# Fitting a nanobody to a RelE/ParE family toxin

How does a binder hold a surface where oily side chains lie among charged ones? Covering nonpolar groups frees water, but covering a charge is costly unless it finds a partner. This site, made of helices and a short stretch of strand, poses that problem. The target is a type II toxin-antitoxin system RelE/ParE family toxin from Lewinellaceae, and the binder is a 115-residue nanobody.

Target sequence: MVGQPFRVSFSRKFRDRLKEIYDYTRRSASPAVATKVLNGIREEAQKLEKLPSSRPIYPGSEPLESEVRYTSVWSYKIIFEVIPSQMLVRILTIRHDAEDPETVLGDLE

Starting nanobody: QVQLQESGGGLVQAGGSLRLSCAVSGITISDYNMYWYRQAPGKQRELVAIIFDDGDTDYADSAKGRFTISRDNTKNTVYLQMDNLKPEDTAVYYCNANDFTDEYWGQGTQVTVSS

The two are predicted to dock like this:
């Protein structure tokens, strides 16, 4: 496929969640491990510049008018919206796999 | 153009101190998480210290109690105060800025700790 890459933008909620993930991980493992986790999340999010609509639909988001998808990195799901008319991926939030999916849906506006 | 320029490295005896500086232009450091990394010969680059955009700080275990990261937002400069240096601290030290969208690296400054 040939085309321009999508622009990836990050919400404030996503950035706040990253700091929470850092704080949890540094306590349960180490600052070094927490930094690696954040870097891996960043790398996975940046891949969404290409083919963001190839990622699966976030379960339970189908009634929303927007295209909400996810990608996984370790035990986390990065939840994002694809806005093709703007060539934009908007990162909405990030959730640990053990968290309640219904709470995530409520946070998606 | 974004530039991160480290300085303050050099040769120091074990037990001594050094203060590294990272002068930054092209971005505002308070919008970024600022990091110090280091890389010794034959080793992987490793975290040393972090100062988050909100001013909170953290340290790798090898640095805790000996190293202090700080910043001066008016000078757009990040510092690493290194005390009680050990030969194991010998490495090239790199400054890094990361706001999750963009990441910038300095070119590094050599720190050599002799026994």
């Amino acid at each position: 496929m040939v085309g321009q890459p999508f622009r990836v933008s990050f919400s404030r909620k996503f950035r706040d969640r990253l700091k929470e993930i850092y704080d949890y991980t540094r306590r349960s493992a180490s600052p070094a491990v927490a930094t690696k986790v954040l870097n891996g999340i960043r790398e996975e999010a940046q891949k969404l510049e290409k083919l963001p609509s190839s990622r699966p639909i976030y379960p339970g988001s189908e009634p929303l008018e927007s295209e909400v998808r996810y990608t996984s990195v370790w035990s986390y799901k990065i939840i994002f919206e694809v806005i093709p008319s703007q060539m934009l991926v908007r990162i909405l939030t990030i959730r640990h796999d053990a968290e309640d999916p219904e709470t995530v849906l409520g946070d998606l506006e | 153009q974004v530039q991160l320029q480290e300085s303050g490295g050099g040769l120091v005896q074990a037990g001594g101190s050094l203060r590294l500086s990272c002068a930054v232009s092209g971005i505002t450091i308070s919008d970024y998480n600022m990091y110090w990394y280091r890389q010794a010969p034959g080793k992987q680059r490793e975290l040393v210290a972090i100062i988050f955009d909100d001013g909170d700080t953290d340290y790798a275990d090898s640095a805790k109690g000996r190293f202090t990261i700080s910043r001066d937002n008016t000078k757009n400069t990040v510092y690493l105060q290194m005390d009680n240096l050990k030969p194991e601290d010998t490495a090239v030290y790199y400054c890094n800025a990361n706001d999750f969208t963009d990441e910038y690296w300095g070119q590094g400054t050599q720190v050599t700790v002799s026994s």

Every structure and outcome here is computed, and none has been measured. Residues are numbered sequentially along each chain, without an antibody numbering scheme. Each step mutates the parent sequence, meaning the best design so far, and is compared with it.

## The CDR2 and CDR3 loops

Q: How does D54Y/Y59F affect predicted recognition of the target?

A: Predicted recognition improves. In CDR2, Asp54 only grazes target Lys19, whereas Tyr54 rests against it, although binder Asp56 loses its salt bridge to that lysine. Position 59 stays at the fringe of target Pro31. A ring lying along lysine's carbon chain may explain the gain, but neither mutation is tested alone. Both enter the parent sequence.

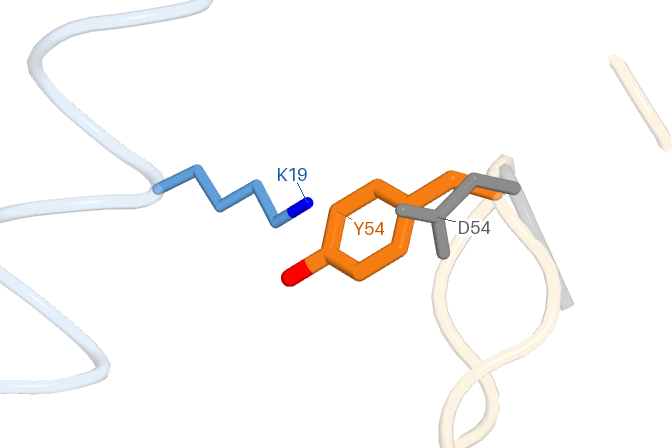
D54Y beside target Lys19, with the old side chain gray, the new one orange and target residues blue. Only one of the repeated predictions is pictured each time, with dashes for its possible hydrogen bonds; the text counts only contacts that most of the models share.

Q: Does predicted binding rise after F100Q?

A: No, it falls sharply. CDR3's Phe100 nestles among target Phe10, Phe14, Leu18, Ile41 and Arg42, and its backbone hydrogen-bonds to Arg42. With glutamine, the binder cannot be placed reliably. A polar amide is probably a poor match for such oily surroundings.

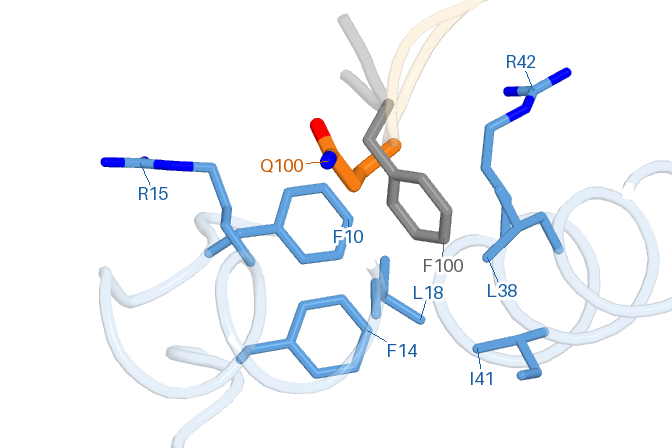
F100Q among target Phe10, Phe14, Leu18, Ile41 and Arg42.

Q: Could D58E cost the binder some of its modelled grip?

A: Yes, the modelled grip loosens greatly. CDR2's Asp58 hydrogen-bonds to target Tyr22, forms a salt bridge with Arg26 and fits against both, as well as Pro31. The glutamate variant has no dependable docking arrangement. Since the charge is unchanged, the extra carbon may push the carboxylate past its partners.

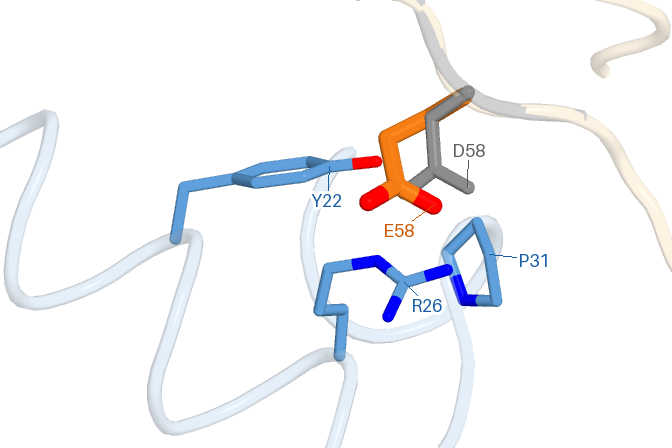
D58E laid onto the earlier design's pose, near target Tyr22, Arg26 and Pro31.

Q: True or false: D102E would outperform the parent sequence in predicted binding.

A: False, it is predicted to underperform. CDR3's Asp102 skims target Arg42, and Glu102 skims Arg42 and Gln46. These faint contacts do not explain the loss.

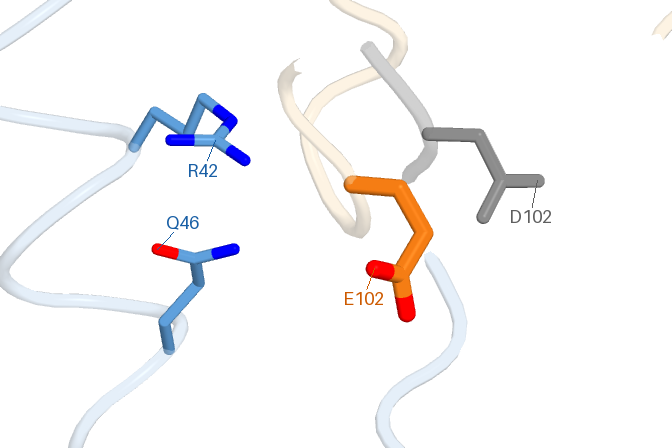
D102E near target Arg42 and Gln46.

Q: What is I50L/F52V expected to do to binding?

A: It is expected to diminish it. CDR2's Ile50 and Phe52 both lean on target Tyr22. Leu50 meets target Arg26 instead, Val52 hardly reaches either, and binder Asp58 loses its hydrogen bond and packing with Tyr22.

New polar links appear, from binder Tyr35, Asp53 and Tyr54 to target Tyr22, Lys19 and Asp23 respectively. They apparently cannot make up for the disrupted fit around Tyr22.

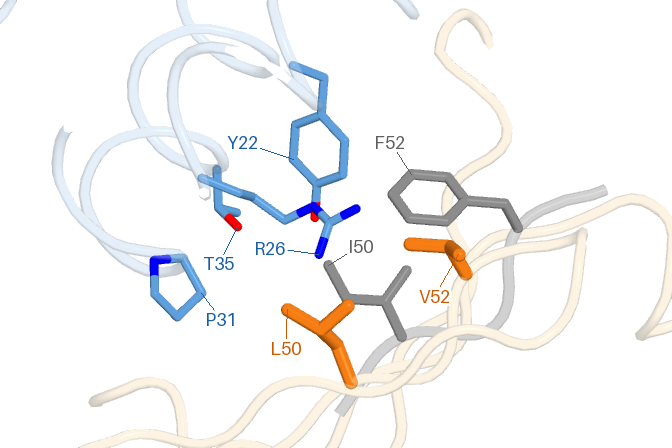
I50L/F52V near target Tyr22, Arg26, Pro31 and Thr35.

## The tip of CDR3

Q: Suppose someone swaps in F100Y. Is that an upgrade for predicted binding?

A: No, it is a predicted downgrade. Tyr100 keeps target Phe10 and Leu18 but loses Phe100's contacts with Phe14, Ile41 and Arg42. Binder Asp99 also loses its backbone hydrogen bond to target Arg15. The added hydroxyl may be hard to bury, unseating the ring.

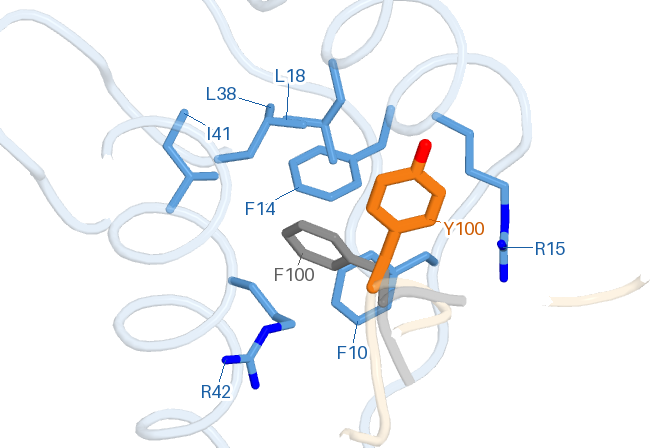
F100Y among target Phe10, Phe14, Leu18, Ile41 and Arg42.

Q: What effect does T101W have on predicted recognition?

A: Predicted recognition improves. Thr101 hydrogen-bonds to target Arg15, whereas Trp101 spreads across target Val8, Phe10, Ala45, Gln46 and Glu49, with a backbone hydrogen bond to Gln46. Binder Phe100 also gains target Ala45, and framework Leu47 gains target Ala32.

The broad indole seems to cover enough surface between strand and helix to outweigh losing the Arg15 bonds of both Thr101 and Asp99. T101W joins the parent sequence.

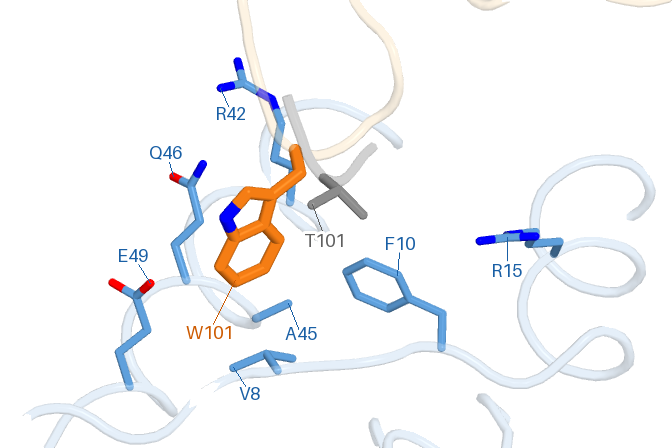
T101W with target Val8, Phe10, Arg15, Ala45, Gln46 and Glu49.

## Around target Tyr22

Q: Does predicted binding rise after F52V alone?

A: No, it drops steeply. Binder Phe52 lies against target Tyr22, and with valine the complex becomes too uncertain to describe. Valine is probably too short to replace the ring. The loss was milder with I50L/F52V, but the parent sequence has since changed, so we cannot say that Leu50 softens it.

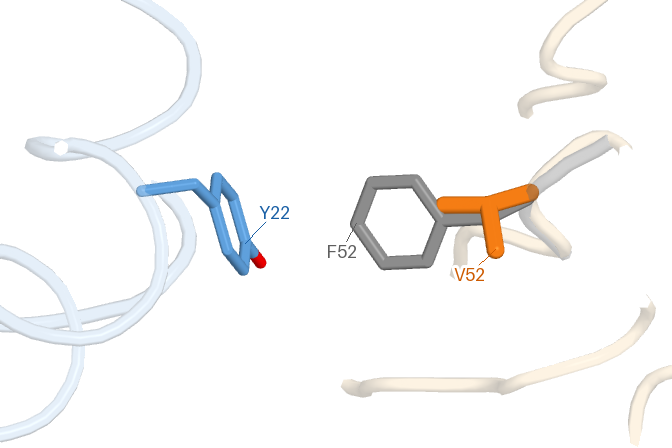
F52V laid onto the earlier design's pose, beside target Tyr22.

Q: Could F52K/D58I weaken the modelled grip?

A: Yes, the modelled grip is far weaker, and no trustworthy pose emerges. The mutations remove both the ring against target Tyr22 and the carboxylate that binds Tyr22 and Arg26. Lysine also brings positive charge toward a basic part of the target. Any of these changes could contribute.

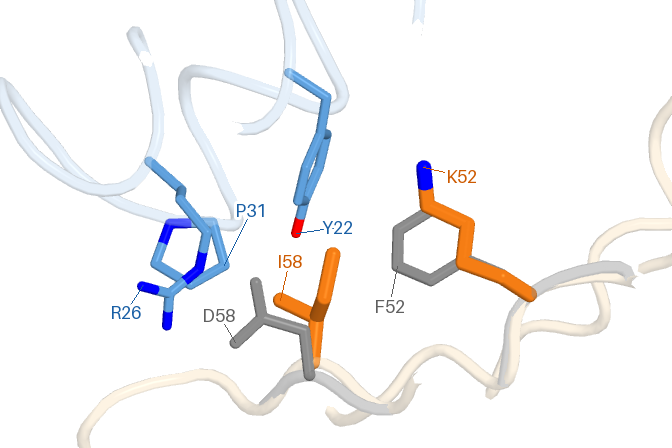
F52K/D58I laid onto the earlier design's pose, near target Tyr22, Arg26 and Pro31.

## The surface under CDR3

Q: True or false: F100D would beat the parent sequence in predicted binding.

A: False, it is predicted to fall far behind. Of Phe100's packing partners, Asp100 keeps only target Phe10. It gains a salt bridge to target Arg15, and its backbone bond moves from Arg42 to Gln46. Binder Asn98 gains a hydrogen bond to target Asn39, but Trp101 loses target Ala45 and binder Glu103 loses its salt bridge to Arg42. The new polar links seem poor compensation for the uncovered hydrophobic patch.

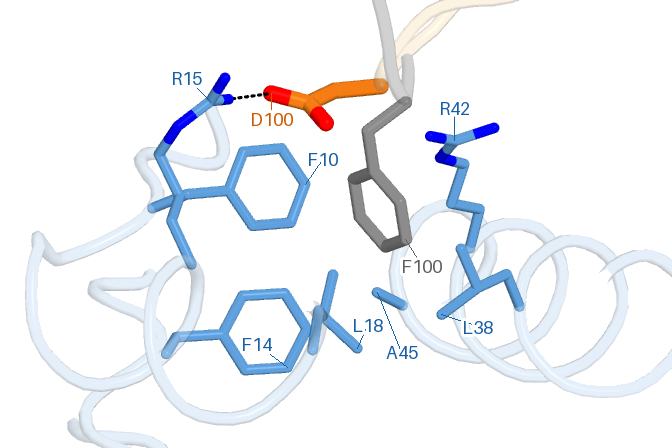
F100D among target Phe10, Phe14, Arg15, Leu18, Arg42 and Ala45.

Q: What is F59Y/F100I likely to do to computed binding?

A: It diminishes computed binding greatly. Position 59, restored to tyrosine, still only brushes target Pro31. Ile100 retains target Phe10 and Arg42 but misses Phe14, Leu18, Ile41 and Ala45, and its backbone bonds to Gln46 instead. Binder Leu47 loses target Ala32, and the Glu103 salt bridge disappears. Isoleucine's branched shape is the likelier cause, though this pairing cannot isolate it.

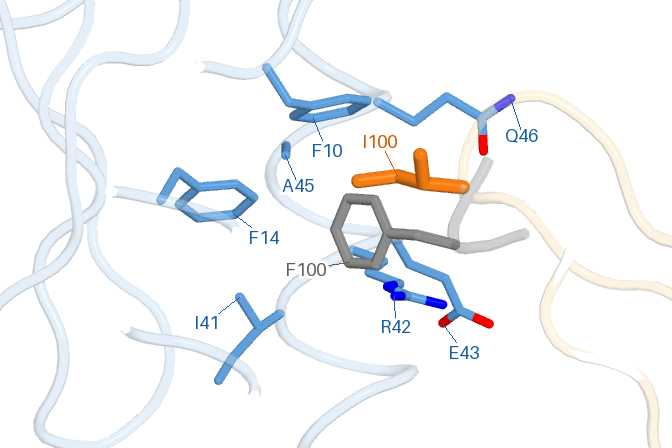
F100I among target Phe10, Phe14, Ile41, Arg42, Ala45 and Gln46.

Q: Suppose we swap in N98Q/F100L. Is that a predicted upgrade?

A: No, the prediction is more of a wash. Gln98, like Asn98, stays at the edge of target Asn39 and Arg42. Leu100 sits against target Phe10, Phe14 and Arg15, a smaller footprint than phenylalanine's, and its backbone bonds to Gln46.

Binder Asp99 and Asp102 gain backbone hydrogen bonds to target Arg42. These perhaps offset the loss of the Glu103 salt bridge, Leu47's contact with target Ala32 and Trp101's with target Ala45. A ring at position 100 thus appears replaceable, at least alongside Gln98, but the parent sequence stays unchanged.

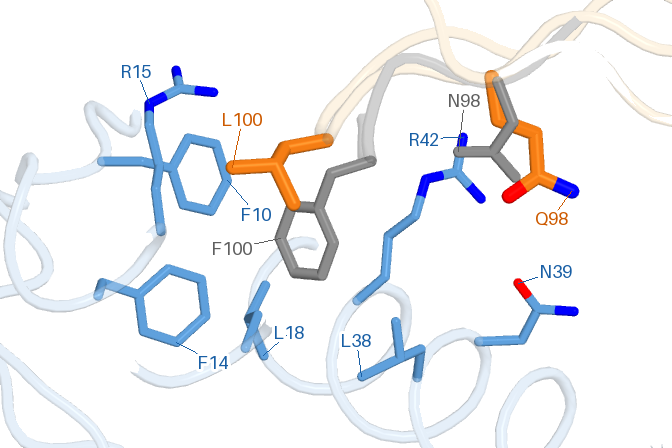
N98Q/F100L near target Phe10, Phe14, Arg15, Asn39 and Arg42.

## CDR1 and the other loops

Q: How does Y35R affect predicted recognition?

A: Predicted recognition suffers badly. CDR1's Tyr35 rests on target Thr35, and so does the arginine that replaces it, so the contacts do not explain the drop. Burying an unpaired charge is one possible cause.

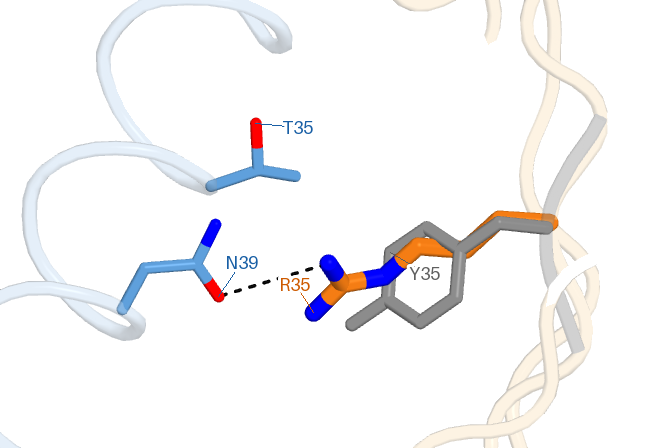
Y35R near target Thr35 and Asn39.

Q: Does predicted binding rise after F100I/W101I?

A: No, it falls a long way. Ile100 meets target Phe10, Phe14, Arg15 and Leu18 but gives up Ile41, Arg42 and Ala45. Ile101 keeps the backbone bond to target Gln46, yet of tryptophan's packing partners only Phe10 remains. Binder Asp58 also stops packing against target Arg26. Together, the smaller side chains seem to leave too much surface uncovered.

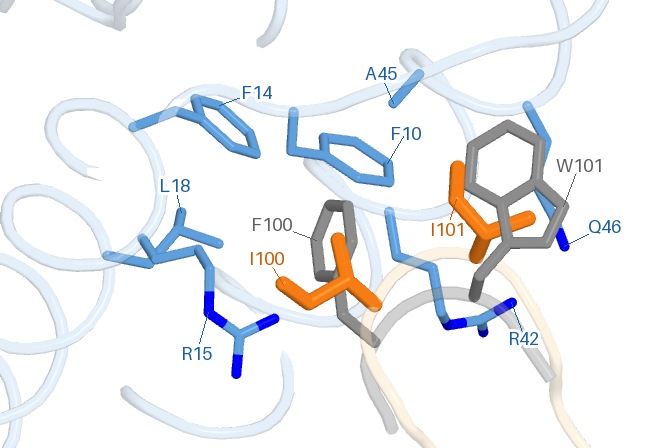
F100I/W101I among target Phe10, Phe14, Arg15, Leu18, Arg42, Ala45 and Gln46.

Q: Could D58V cost the binder some of its modelled grip?

A: Yes, the modelled grip slackens severely, leaving no credible placement. Valine is close to aspartate in size but can neither hydrogen-bond to target Tyr22 nor pair with Arg26. Taken with D58E, this suggests that the position needs both the carboxylate and its short reach.

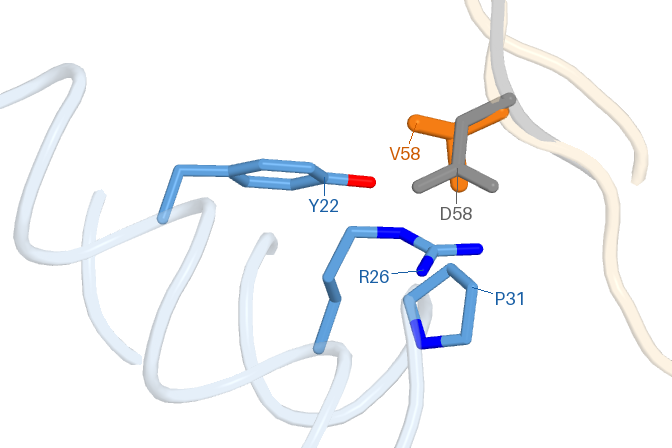
D58V laid onto the earlier design's pose, near target Tyr22, Arg26 and Pro31.

Q: True or false: W101F would outperform the parent sequence in predicted binding.

A: False, it is predicted to do much worse. Phe101 lies along target Val8, Ser9 and Phe10, losing tryptophan's contacts with Ala45, Gln46 and Glu49 and the backbone bond to Gln46. The smaller ring apparently cannot span strand and helix together.

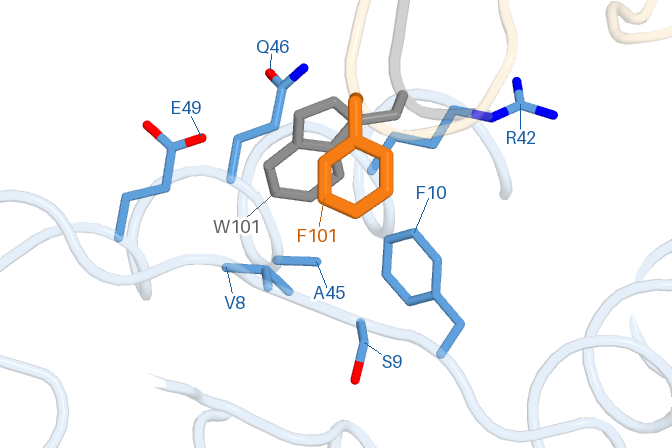
W101F near target Val8, Ser9, Phe10, Ala45, Gln46 and Glu49.

## The whole interface

The best design carries D54Y/Y59F/T101W. Its predicted binding is far better than that of the starting nanobody, although the modelled interface is only moderately certain.

Final nanobody: QVQLQESGGGLVQAGGSLRLSCAVSGITISDYNMYWYRQAPGKQRELVAIIFDYGDTDFADSAKGRFTISRDNTKNTVYLQMDNLKPEDTAVYYCNANDFWDEYWGQGTQVTVSS

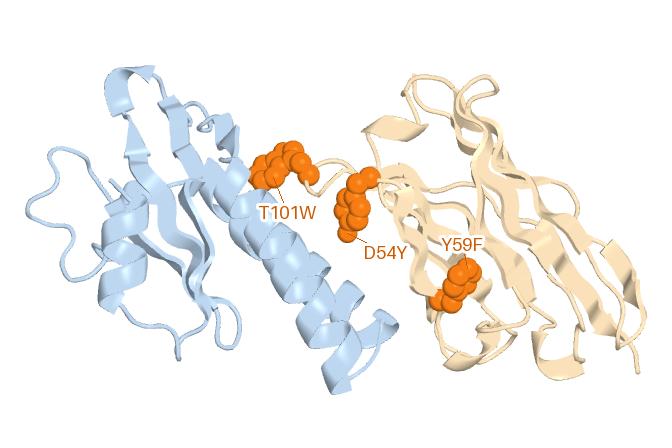
The final complex, with the target pale blue, the binder pale orange and side chains that differ from the start as orange spheres.

In CDR3, the predictions favor Phe100 in the hydrophobic patch around target Phe10, Phe14, Leu18 and Ile41, with leucine a match only as tested alongside Gln98. They favor tryptophan at 101, bridging the target's strand and helix. Nearby, binder Glu103 pairs with target Arg42.

In CDR2, they favor Ile50 and an aromatic Phe52 against target Tyr22, and the short, acidic Asp58 for target Tyr22 and Arg26. Tyr54 against target Lys19 is favored in combination with Phe59. In CDR1, Tyr35 is preferred to arginine.

The predictions argue against polar or charged groups at binder position 100, smaller side chains at 52 or 101, a longer acid at 58 or 102, and a nonpolar residue at 58. On this surface, new hydrogen bonds and salt bridges seldom appear to repay the loss of well-fitted packing.